Mutating a minibinder against a Flavobacteriaceae DNA alkylation repair protein

The target is a DNA alkylation repair protein from Flavobacteriaceae, possibly a single domain of it.

Target sequence: MKRSDIILKKLNEFGITSFDRTWPDYIKKLDLKKTDVKTLIQIVASSNLSNITTGALIEEFAAMHAWRALGQLQSKESIKGLLNSLIDNKNQEAFWYRIELPLVIRKIGDEAIKPLSAFIKKEHLWGDKVIVINGLIEIALQEPTYKDEIEEIINSVLKKYKKNDFAFNASILNALFKIKPYHNKLVKEIIDNDKFDYDFIDRPELDKFIKNAKMYQ

Starting minibinder: MSILEYVEEIEEILDEIEESLDEIEEYLKNHNIDEAIKFKILDYVAEIKKNAINIRYNLFKIKKILKKL

Folding the sequences together gives this model.
Amino acid sequence: MKRSDIILKKLNEFGITSFDRTWPDYIKKLDLKKTDVKTLIQIVASSNLSNITTGALIEEFAAMHAWRALGQLQSKESIKGLLNSLIDNKNQEAFWYRIELPLVIRKIGDEAIKPLSAFIKKEHLWGDKVIVINGLIEIALQEPTYKDEIEEIINSVLKKYKKNDFAFNASILNALFKIKPYHNKLVKEIIDNDKFDYDFIDRPELDKFIKNAKMYQ
Amino acid sequence: MSILEYVEEIEEILDEIEESLDEIEEYLKNHNIDEAIKFKILDYVAEIKKNAINIRYNLFKIKKILKKL
């Protein structure tokens, strides 16, 4: 039996899981090596994600376990494969990317910062950029020493706020609110000039920003 | 009605919810909807699908306990 078949079979044996649980140690339980990254990416890319129907549901969770394993391997190569899968624009995989890709990025850690910075500066759908920006924020929350660098990377995209879709601006602001951007003059400028979509903004966090940003004027 | 029968009834309801969510996604794919609106609806759909999977996981655990009886 090929190693790729063994890995898929073992991923299927984890079965159904939840988003409220701590992830199993996939590296230990499956004896994963960084050389397995390509196989795991192929499993993610080829899976029928997120259809909960009777019969084949266990196989649909194998891709979820593979995503989490890629994060635990902490390989820069995982980021390239995950970003390629993200831009393929498959509906089922969009669900998992919205929910778990930021957490997978968090697990990969600082190795992800440079390739993600390059991604959000290139021409991509702004919805895909929001998912990646949320991943950068997760890294900053886990490792505060990267907060200023990540905030500056995100600011480079937000500087185009006059040309951006206002829903995109709101989504970037919502991500930045998580790292308490009260010193950020660009965020203040965008908010003061109403250059964001009010239906998309996190209103409690907007109110917190307005209150706390006064202390840095 | 047995506990297992109630669990199976809840699973059928979840199947219907997920089928309707898939129909929302298909509608957004096949119609000319403003991209910002589409993005936000898909965010809510994703959260609902996540919650449905969490419910299924707990139902699976209930079934495991019942097998020990």
């Amino acid at each position: 039996m090929k190693r790729s078949d063994i890995i898929l079979k073992k991923l299927n044996e984890f079965g159904i899981t939840s988003f409220d649980r701590t992830w199993p140690d996939y590296i230990k339980k499956l004896d994963l090596k960084k050389t397995d990254v390509k196989t795991l990416i192929q499993i993610v890319a080829s899976s029928n994600l997120s259809n909960i129907t009777t019969g084949a549901l266990i196989e649909e969770f194998a891709a979820m376990h593979a995503w989490r394993a890629l994060g635990q391997l902490q390989s820069k190569e995982s980021i390239k494969g995950l970003l390629n899968s993200l831009i393929d624009n498959k509906n089922q995989e969009a669900f998992w990317y919205r929910i778990e890709l930021p957490l997978v990025i968090r697990k990969i850690g600082d190795e992800a910062i440079k390739p993600l910075s390059a991604f959000i500066k290139k021409e991509h759908l702004w919805g895909d950029k929001v998912i990646v920006i949320n991943g950068l924020i997760e890294i900053a929350l886990q490792e505060p020493t990267y907060k200023d660098e990540i905030e500056e990377i995100i600011n480079s995209v937000l500087k185009k706020y006059k040309k951006n879709d206002f829903a995109f601006n709101a989504s970037i602001l919502n991500a930045l609110f998580k790292i308490k951007p009260y010193h950020n003059k660009l965020v203040k400028e965008i908010i003061d000039n109403d250059k964001f979509d009010y239906d998309f903004i996190d209103r409690p966090e907007l109110d917190k920003f307005i209150k706390n940003a006064k202390m840095y004027q | 009605m047995s506990i297992l029968e109630y669990v199976e009834e809840i699973e059928e309801i979840l199947d219907e919810i997920e089928e309707s969510l898939d129909e929302i996604e298909e509608y957004l794919k096949n119609h000319n909807i403003d991209e910002a609106i589409k993005f936000k609806i898909l965010d809510y759909v994703a959260e609902i699908k996540k919650n449905a999977i969490n419910i299924r996981y707990n139902l699976f655990k209930i079934k495991k306990i019942l097998k020990k009886l």

All structures and outcomes here are computed, so they are predictions of binding rather than measurements.

Q: With the starting design as the reference, what happens when binder Lys50 is mutated to Gly?

A: The variant ranks worse and is dropped. Lys50, in the binder's second helix, lies against target Phe19, Phe95 and Ile99, and with Gly the binder can no longer be placed reliably. Lysine's long hydrocarbon stem probably covers this greasy patch, whereas glycine offers no side chain and tends to weaken helices.

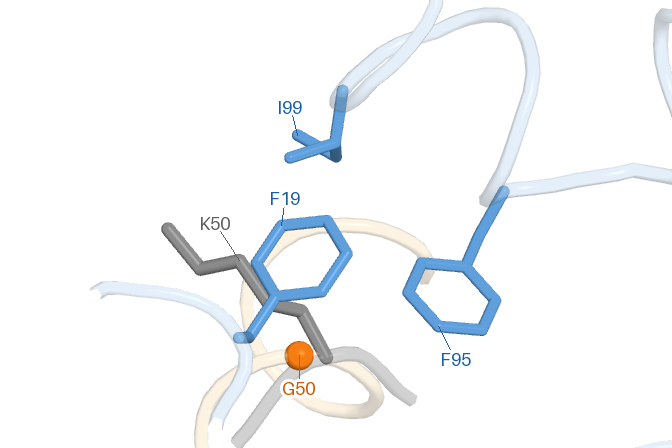
Lys50 to Gly beside target Phe19, Phe95 and Ile99, with the old side chain gray, the new residue orange and the target blue. These views use one predicted model apiece and draw its polar contacts as dashes; the text goes by what most predictions agree on, which may be fewer bonds.

Q: How does the binder fare with Lys40 to Tyr and Ile53 to Val, both in the second helix?

A: The pair is predicted to boost binding and becomes the reference. Tyr40 keeps lysine's contact with target Phe200 and adds a hydrogen bond to Ser171, as suits a ring with a hydroxyl tip. Ile53 touches target Phe19, Phe61, Phe95 and Trp96, while the smaller Val53 meets Phe19 and Ile52. Binder Ala36 also gains contact with target Trp126. Neither mutation can be credited separately.

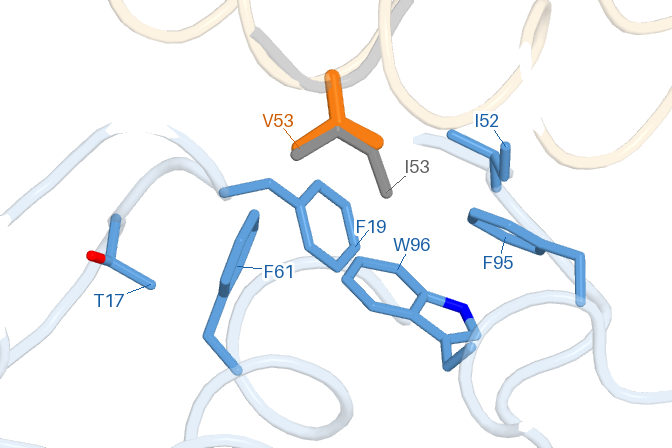
Ile53 to Val near target Phe19, Ile52, Phe61, Phe95 and Trp96.

Q: What follows from Lys29 to Arg, Ile37 to Leu, Ala46 to Trp and Val53 to Trp?

A: This variant ranks far worse, with no dependable bound arrangement. In the reference, Lys29 in the first helix has no lasting target contact, and Ile37 only grazes target Phe200. Ala46 sits against target Phe95, Arg98 and Ile99, and Val53 against Phe19 and Ile52. Tryptophans may overcrowd these central positions, though the mutations cannot be separated.

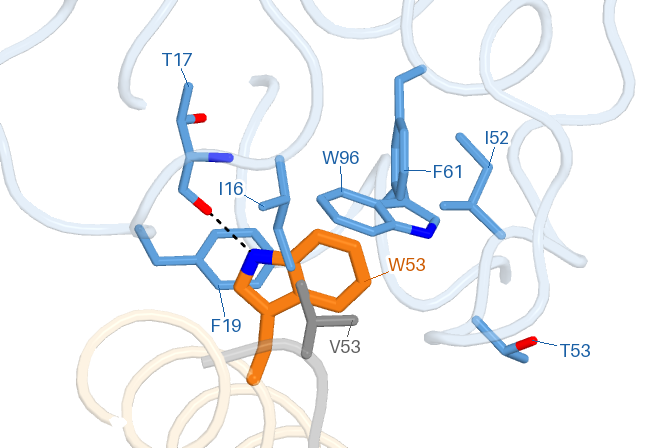
Val53 to Trp near target Phe19, Ile52, Phe61 and Trp96.

Q: What about Tyr40 to Ser, Leu42 to Asp, Lys50 to Met and Arg56 to Tyr?

A: The set is predicted to be very damaging, and the binder's placement becomes uncertain. Ser40 is probably too short to replace tyrosine's contacts with target Ser171 and Phe200, and Met50 removes the charged tip of a residue lying on Phe19 and Ile99. Leu42 and Arg56 only brush target Arg98 and Ile16, respectively, but aspartate at 42 could destabilize the helix. No single cause stands out.

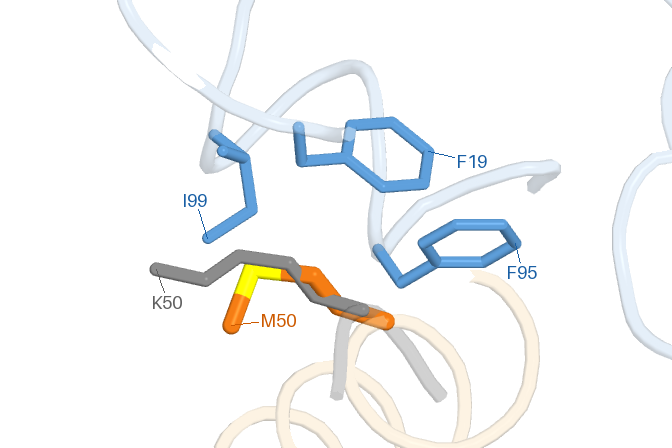
Lys50 to Met beside target Phe19, Phe95 and Ile99.

Q: How does Lys29 to Arg do by itself?

A: It ranks worse. Where lysine has no steady partner, Arg29 forms a salt bridge with target Glu93, and binder Arg56 gains a hydrogen bond to the backbone of target Thr54. These gains do not explain the result, and they show that an added salt bridge need not improve a design.

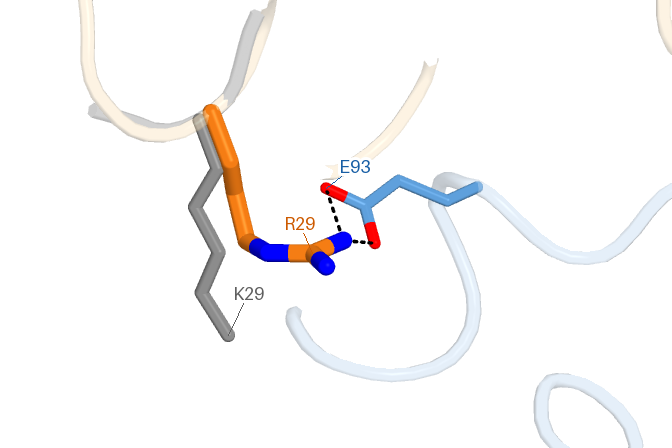
Lys29 to Arg beside target Glu93.

Q: What is the effect of Glu25 to Asn with Ala46 to Phe?

A: The pair is computed to be highly unfavorable, leaving no trustworthy complex. Glu25, in the first helix, has no regular target contact, whereas Ala46 nestles against target Phe95, Arg98 and Ile99. The likelier cause is a ring that cannot fit where a methyl group does, although Asn25 may contribute.

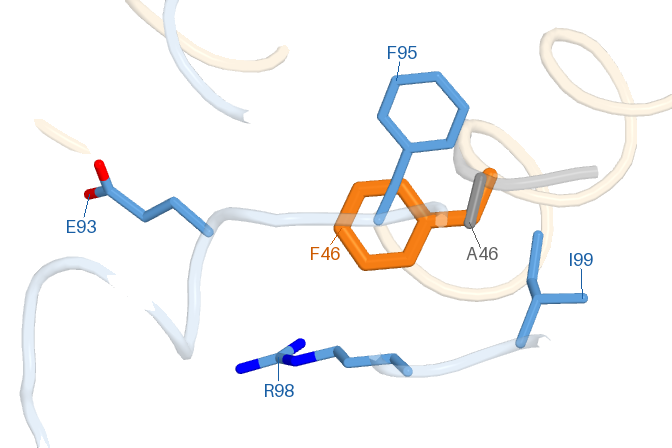
Ala46 to Phe near target Glu93, Phe95, Arg98 and Ile99.

Q: Where do Asn30 to Thr, Ala36 to Gly, Tyr40 to Lys and Tyr57 to Val leave the design?

A: They leave it ranking far worse. Position 30 stays clear of the target, and Gly36 only skims Trp126, losing alanine's contact with Phe200. Lys40 still meets Phe200 but trades the Ser171 hydrogen bond for a salt bridge with target Asp197. Val57 retains the target loop residues Ile16, Thr17 and Ser18 but loses tyrosine's contact and hydrogen bond with Arg21. Binder Asp34 also approaches the like charge of target Asp165, and binder Phe39 loses its backbone hydrogen bond to Arg98. These costs may add up.

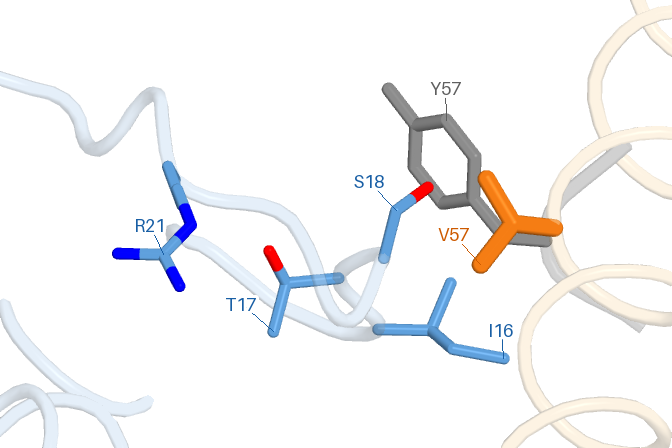
Tyr57 to Val beside target Ile16, Thr17, Ser18 and Arg21.

Q: How do Tyr40 to Gln, Ala46 to Ile, Lys49 to Phe and Phe60 to Ile perform together?

A: They are predicted to diminish binding sharply, and no reliable binding mode emerges. All are interface positions in the reference: Tyr40 meets target Ser171 and Phe200, Ala46 and Lys49 meet Phe95, and Phe60 meets Ile16. Crowding at 46 would fit the earlier results with Trp and Phe, but it is not isolated here either.

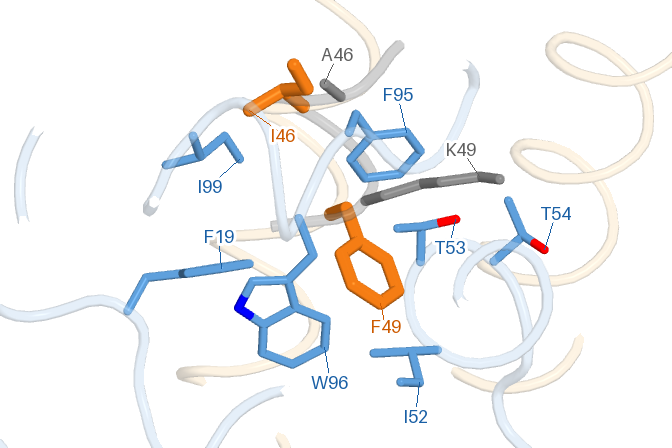
Lys49 to Phe and Ala46 to Ile near target Phe19, Ile52, Phe95 and Ile99.

Q: What does Tyr57 to Leu do alone?

A: This mutation is computed to be unfavorable. Leu57 keeps target Ile16 and Ser18 but loses Thr17 and Arg21, including the hydrogen bond. Binder Ala46 and Phe60 lose target Phe95 and Ile16, respectively, and binder Glu25 nears the like charge of target Glu93, although Leu42 gains contact with target Ala94 and Arg98. Tyrosine's long, flat side chain seems to span this loop better.

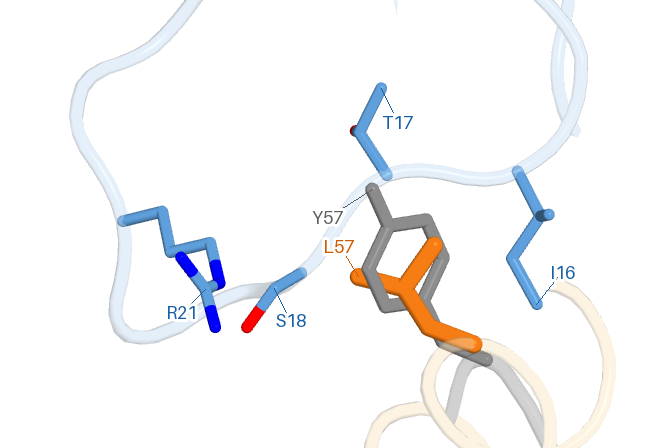
Tyr57 to Leu beside target Ile16, Thr17, Ser18 and Arg21.

Q: What comes of Glu18 to Phe, Glu25 to Leu, Arg56 to Tyr and Phe60 to Tyr?

A: The combination is predicted to be advantageous and becomes the reference. In the first helix, where neither glutamate holds a target contact, Phe18 now reaches target Ile52 and Leu25 lightly touches Glu93. Tyr56 rests on target Thr54, where arginine only brushed Ile16, and Tyr60 preserves the contact with Ile16. Binder Lys29 also reaches Glu93. Aromatic cover for the target's Ile52 loop and less negative charge near Glu93 may both help, but the credit is shared.

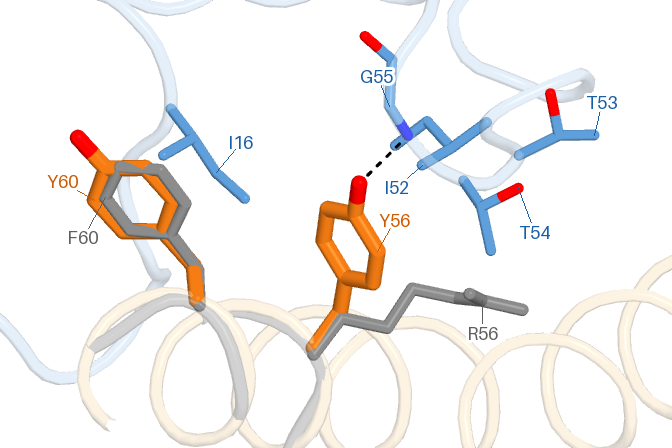
Arg56 to Tyr and Phe60 to Tyr near target Ile16, Ile52, Thr54 and Gly55.

Q: What happens with Lys64 to Glu, near the end of the second helix?

A: The variant ranks better and takes over as the reference. Neither side chain makes a steady target contact, and binder Asn54 loses its side-on contact with target Phe19. The contacts do not account for the gain, which might reflect charge balance within the binder.

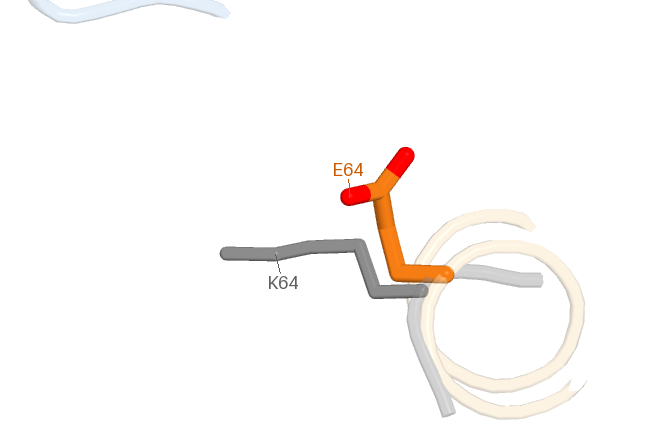
Lys64 to Glu, with no target residue near enough to be drawn.

Q: How does the design respond to Asn54 to His?

A: Predicted binding falls steeply. Asn54 lies against target Ser18 and Asp20 and hydrogen bonds to the backbone of Phe19. His54 loses that bond and only grazes Ser18 and Phe19. Binder Tyr57 also loses target Arg21, though Val53 gains Ile16. The compact amide apparently fits the loop backbone in a way the bulkier ring cannot.

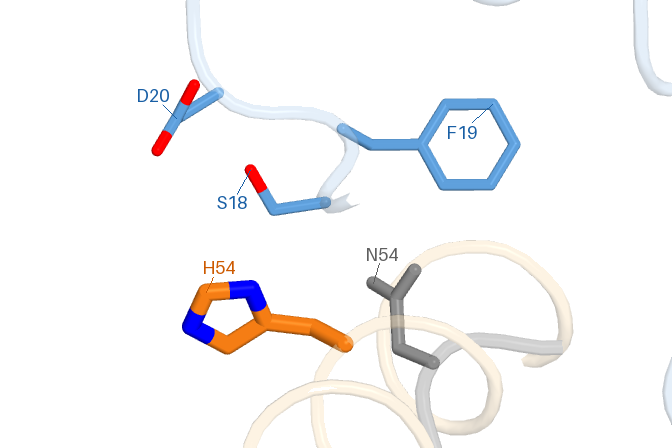
Asn54 to His beside target Ser18, Phe19 and Asp20.

Q: What results from Glu11 to Asn with Tyr57 to Asn?

A: The variant ranks far worse. Position 11 has no steady target contact either way. Asn57 keeps target Ile16 and hydrogen bonds to Ser18, but gives up Thr17 and Arg21, while binder Asn54 loses Asp20 and Tyr60 loses Ile16. As with Val and Leu, a shorter side chain at 57 seems to cover too little of the loop, although Asn11 could also matter.

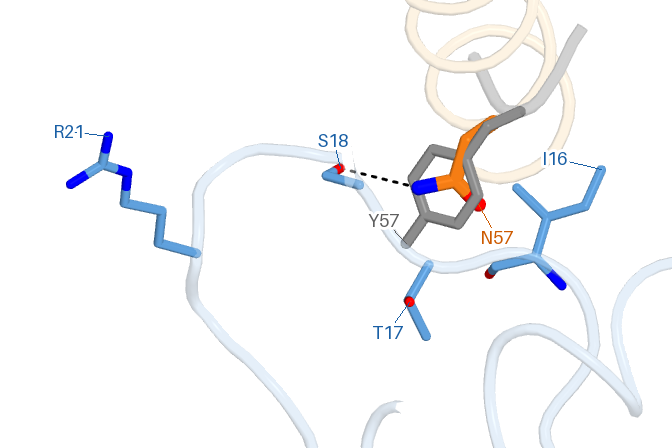
Tyr57 to Asn beside target Ile16, Thr17, Ser18 and Arg21.

Q: How do Leu14 to Lys and Lys50 to Ile fare?

A: Together they are predicted to be strongly damaging. Ile50 keeps target Phe19 and Ile99 and adds Phe95, yet binder Ala46, Asn54 and Tyr57 lose target Arg98, Asp20 and Arg21, respectively. Position 14 stays off the target, so Lys14 may disturb the packing between the binder's helices. Alternatively, branched isoleucine may shift the interface.

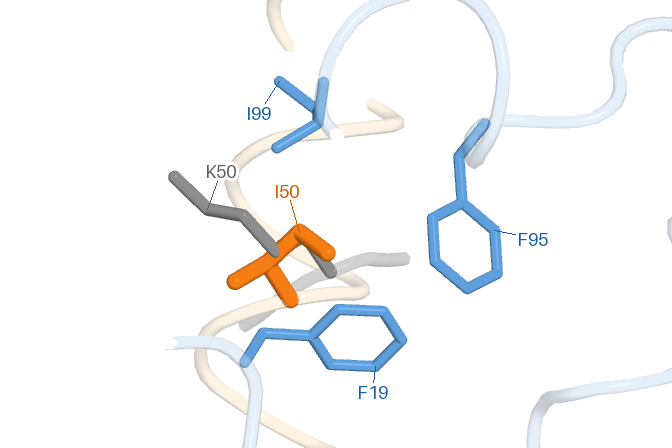
Lys50 to Ile beside target Phe19, Phe95 and Ile99.

Q: What is the outcome of Asp15 to Glu, Phe18 to Asp, Tyr40 to Lys and Lys49 to Arg?

A: This set is computed to be very unfavorable. Glu15 has a looser hold on target Thr54 than aspartate does. Asp18 hydrogen bonds to Thr54 but abandons phenylalanine's contacts with Ile52 and Thr53. Lys40 keeps target Phe200 without the Ser171 bond, and Arg49 adds Thr53 to its Phe95 contact. The new polar contacts plausibly fail to repay the lost aromatic rings.

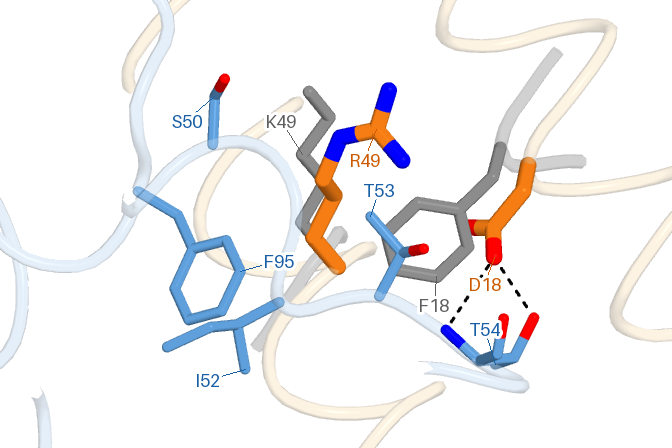
Phe18 to Asp and Lys49 to Arg near target Ile52, Thr53, Thr54 and Phe95.

Q: What do Glu11 to Gln and Tyr60 to His do?

A: They are predicted to be tolerated, ranking about level with the reference, which is retained. Position 11 remains away from the target, and His60 touches target Ile16 as tyrosine does. This suggests that different rings can serve there.

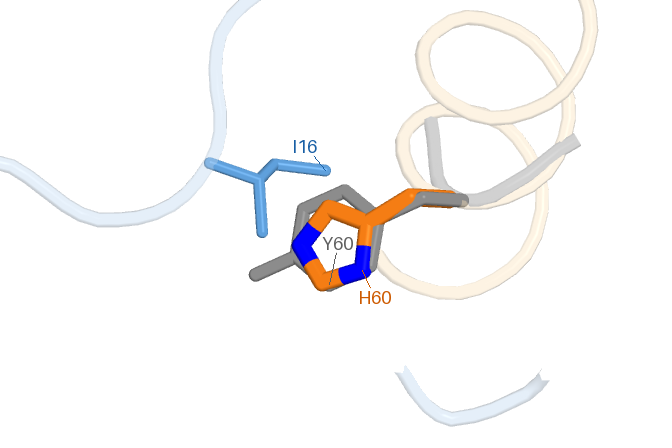
Tyr60 to His beside target Ile16.

The best design overall carries Glu18 to Phe, Glu25 to Leu, Lys40 to Tyr, Ile53 to Val, Arg56 to Tyr, Phe60 to Tyr and Lys64 to Glu. It ranks far better than the start, and its interface is predicted with confidence.

Final sequence: MSILEYVEEIEEILDEIFESLDEILEYLKNHNIDEAIKFYILDYVAEIKKNAVNIYYNLYKIKEILKKL

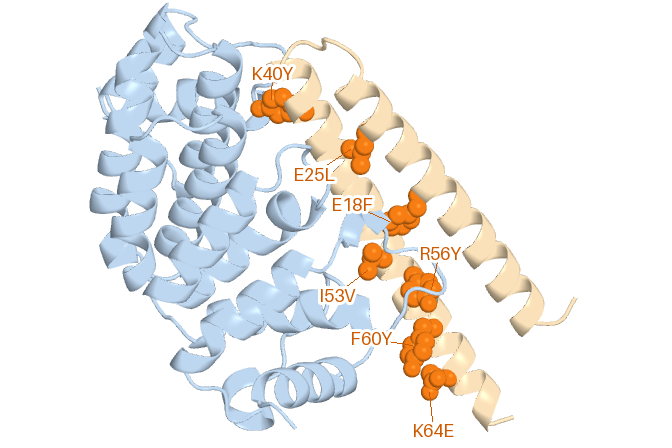
The final complex, with the target pale blue, the binder pale orange and side chains that differ from the start as orange spheres.

Against this target, the predictions favor a long helix with compact central residues and aromatic rings toward its ends. In the center, binder Ala46, Val53 and the stems of Lys49 and Lys50 cover the patch around target Phe19, Phe95 and Ile99. At one end, Tyr40 meets target Ser171 and Phe200, beside Phe39 against Trp126 and Asp43 paired with Arg98, the latter two binder positions being untested. At the other, Asn54 bonds to the backbone of target Phe19, Tyr57 spans Ile16 to Arg21, and a ring at 60 covers Ile16. Binder Phe18 and Tyr56 engage the loop from target Ile52 to Gly55, and Glu is favored at 64 for unclear reasons.

The predictions disfavor Arg at binder position 29, Gly at 50, His at 54 and shorter side chains at 57. On the weaker evidence of combined mutations, they also argue against enlarging Ala46, putting Trp at 53, or trading away Leu14, Phe18 or Tyr40.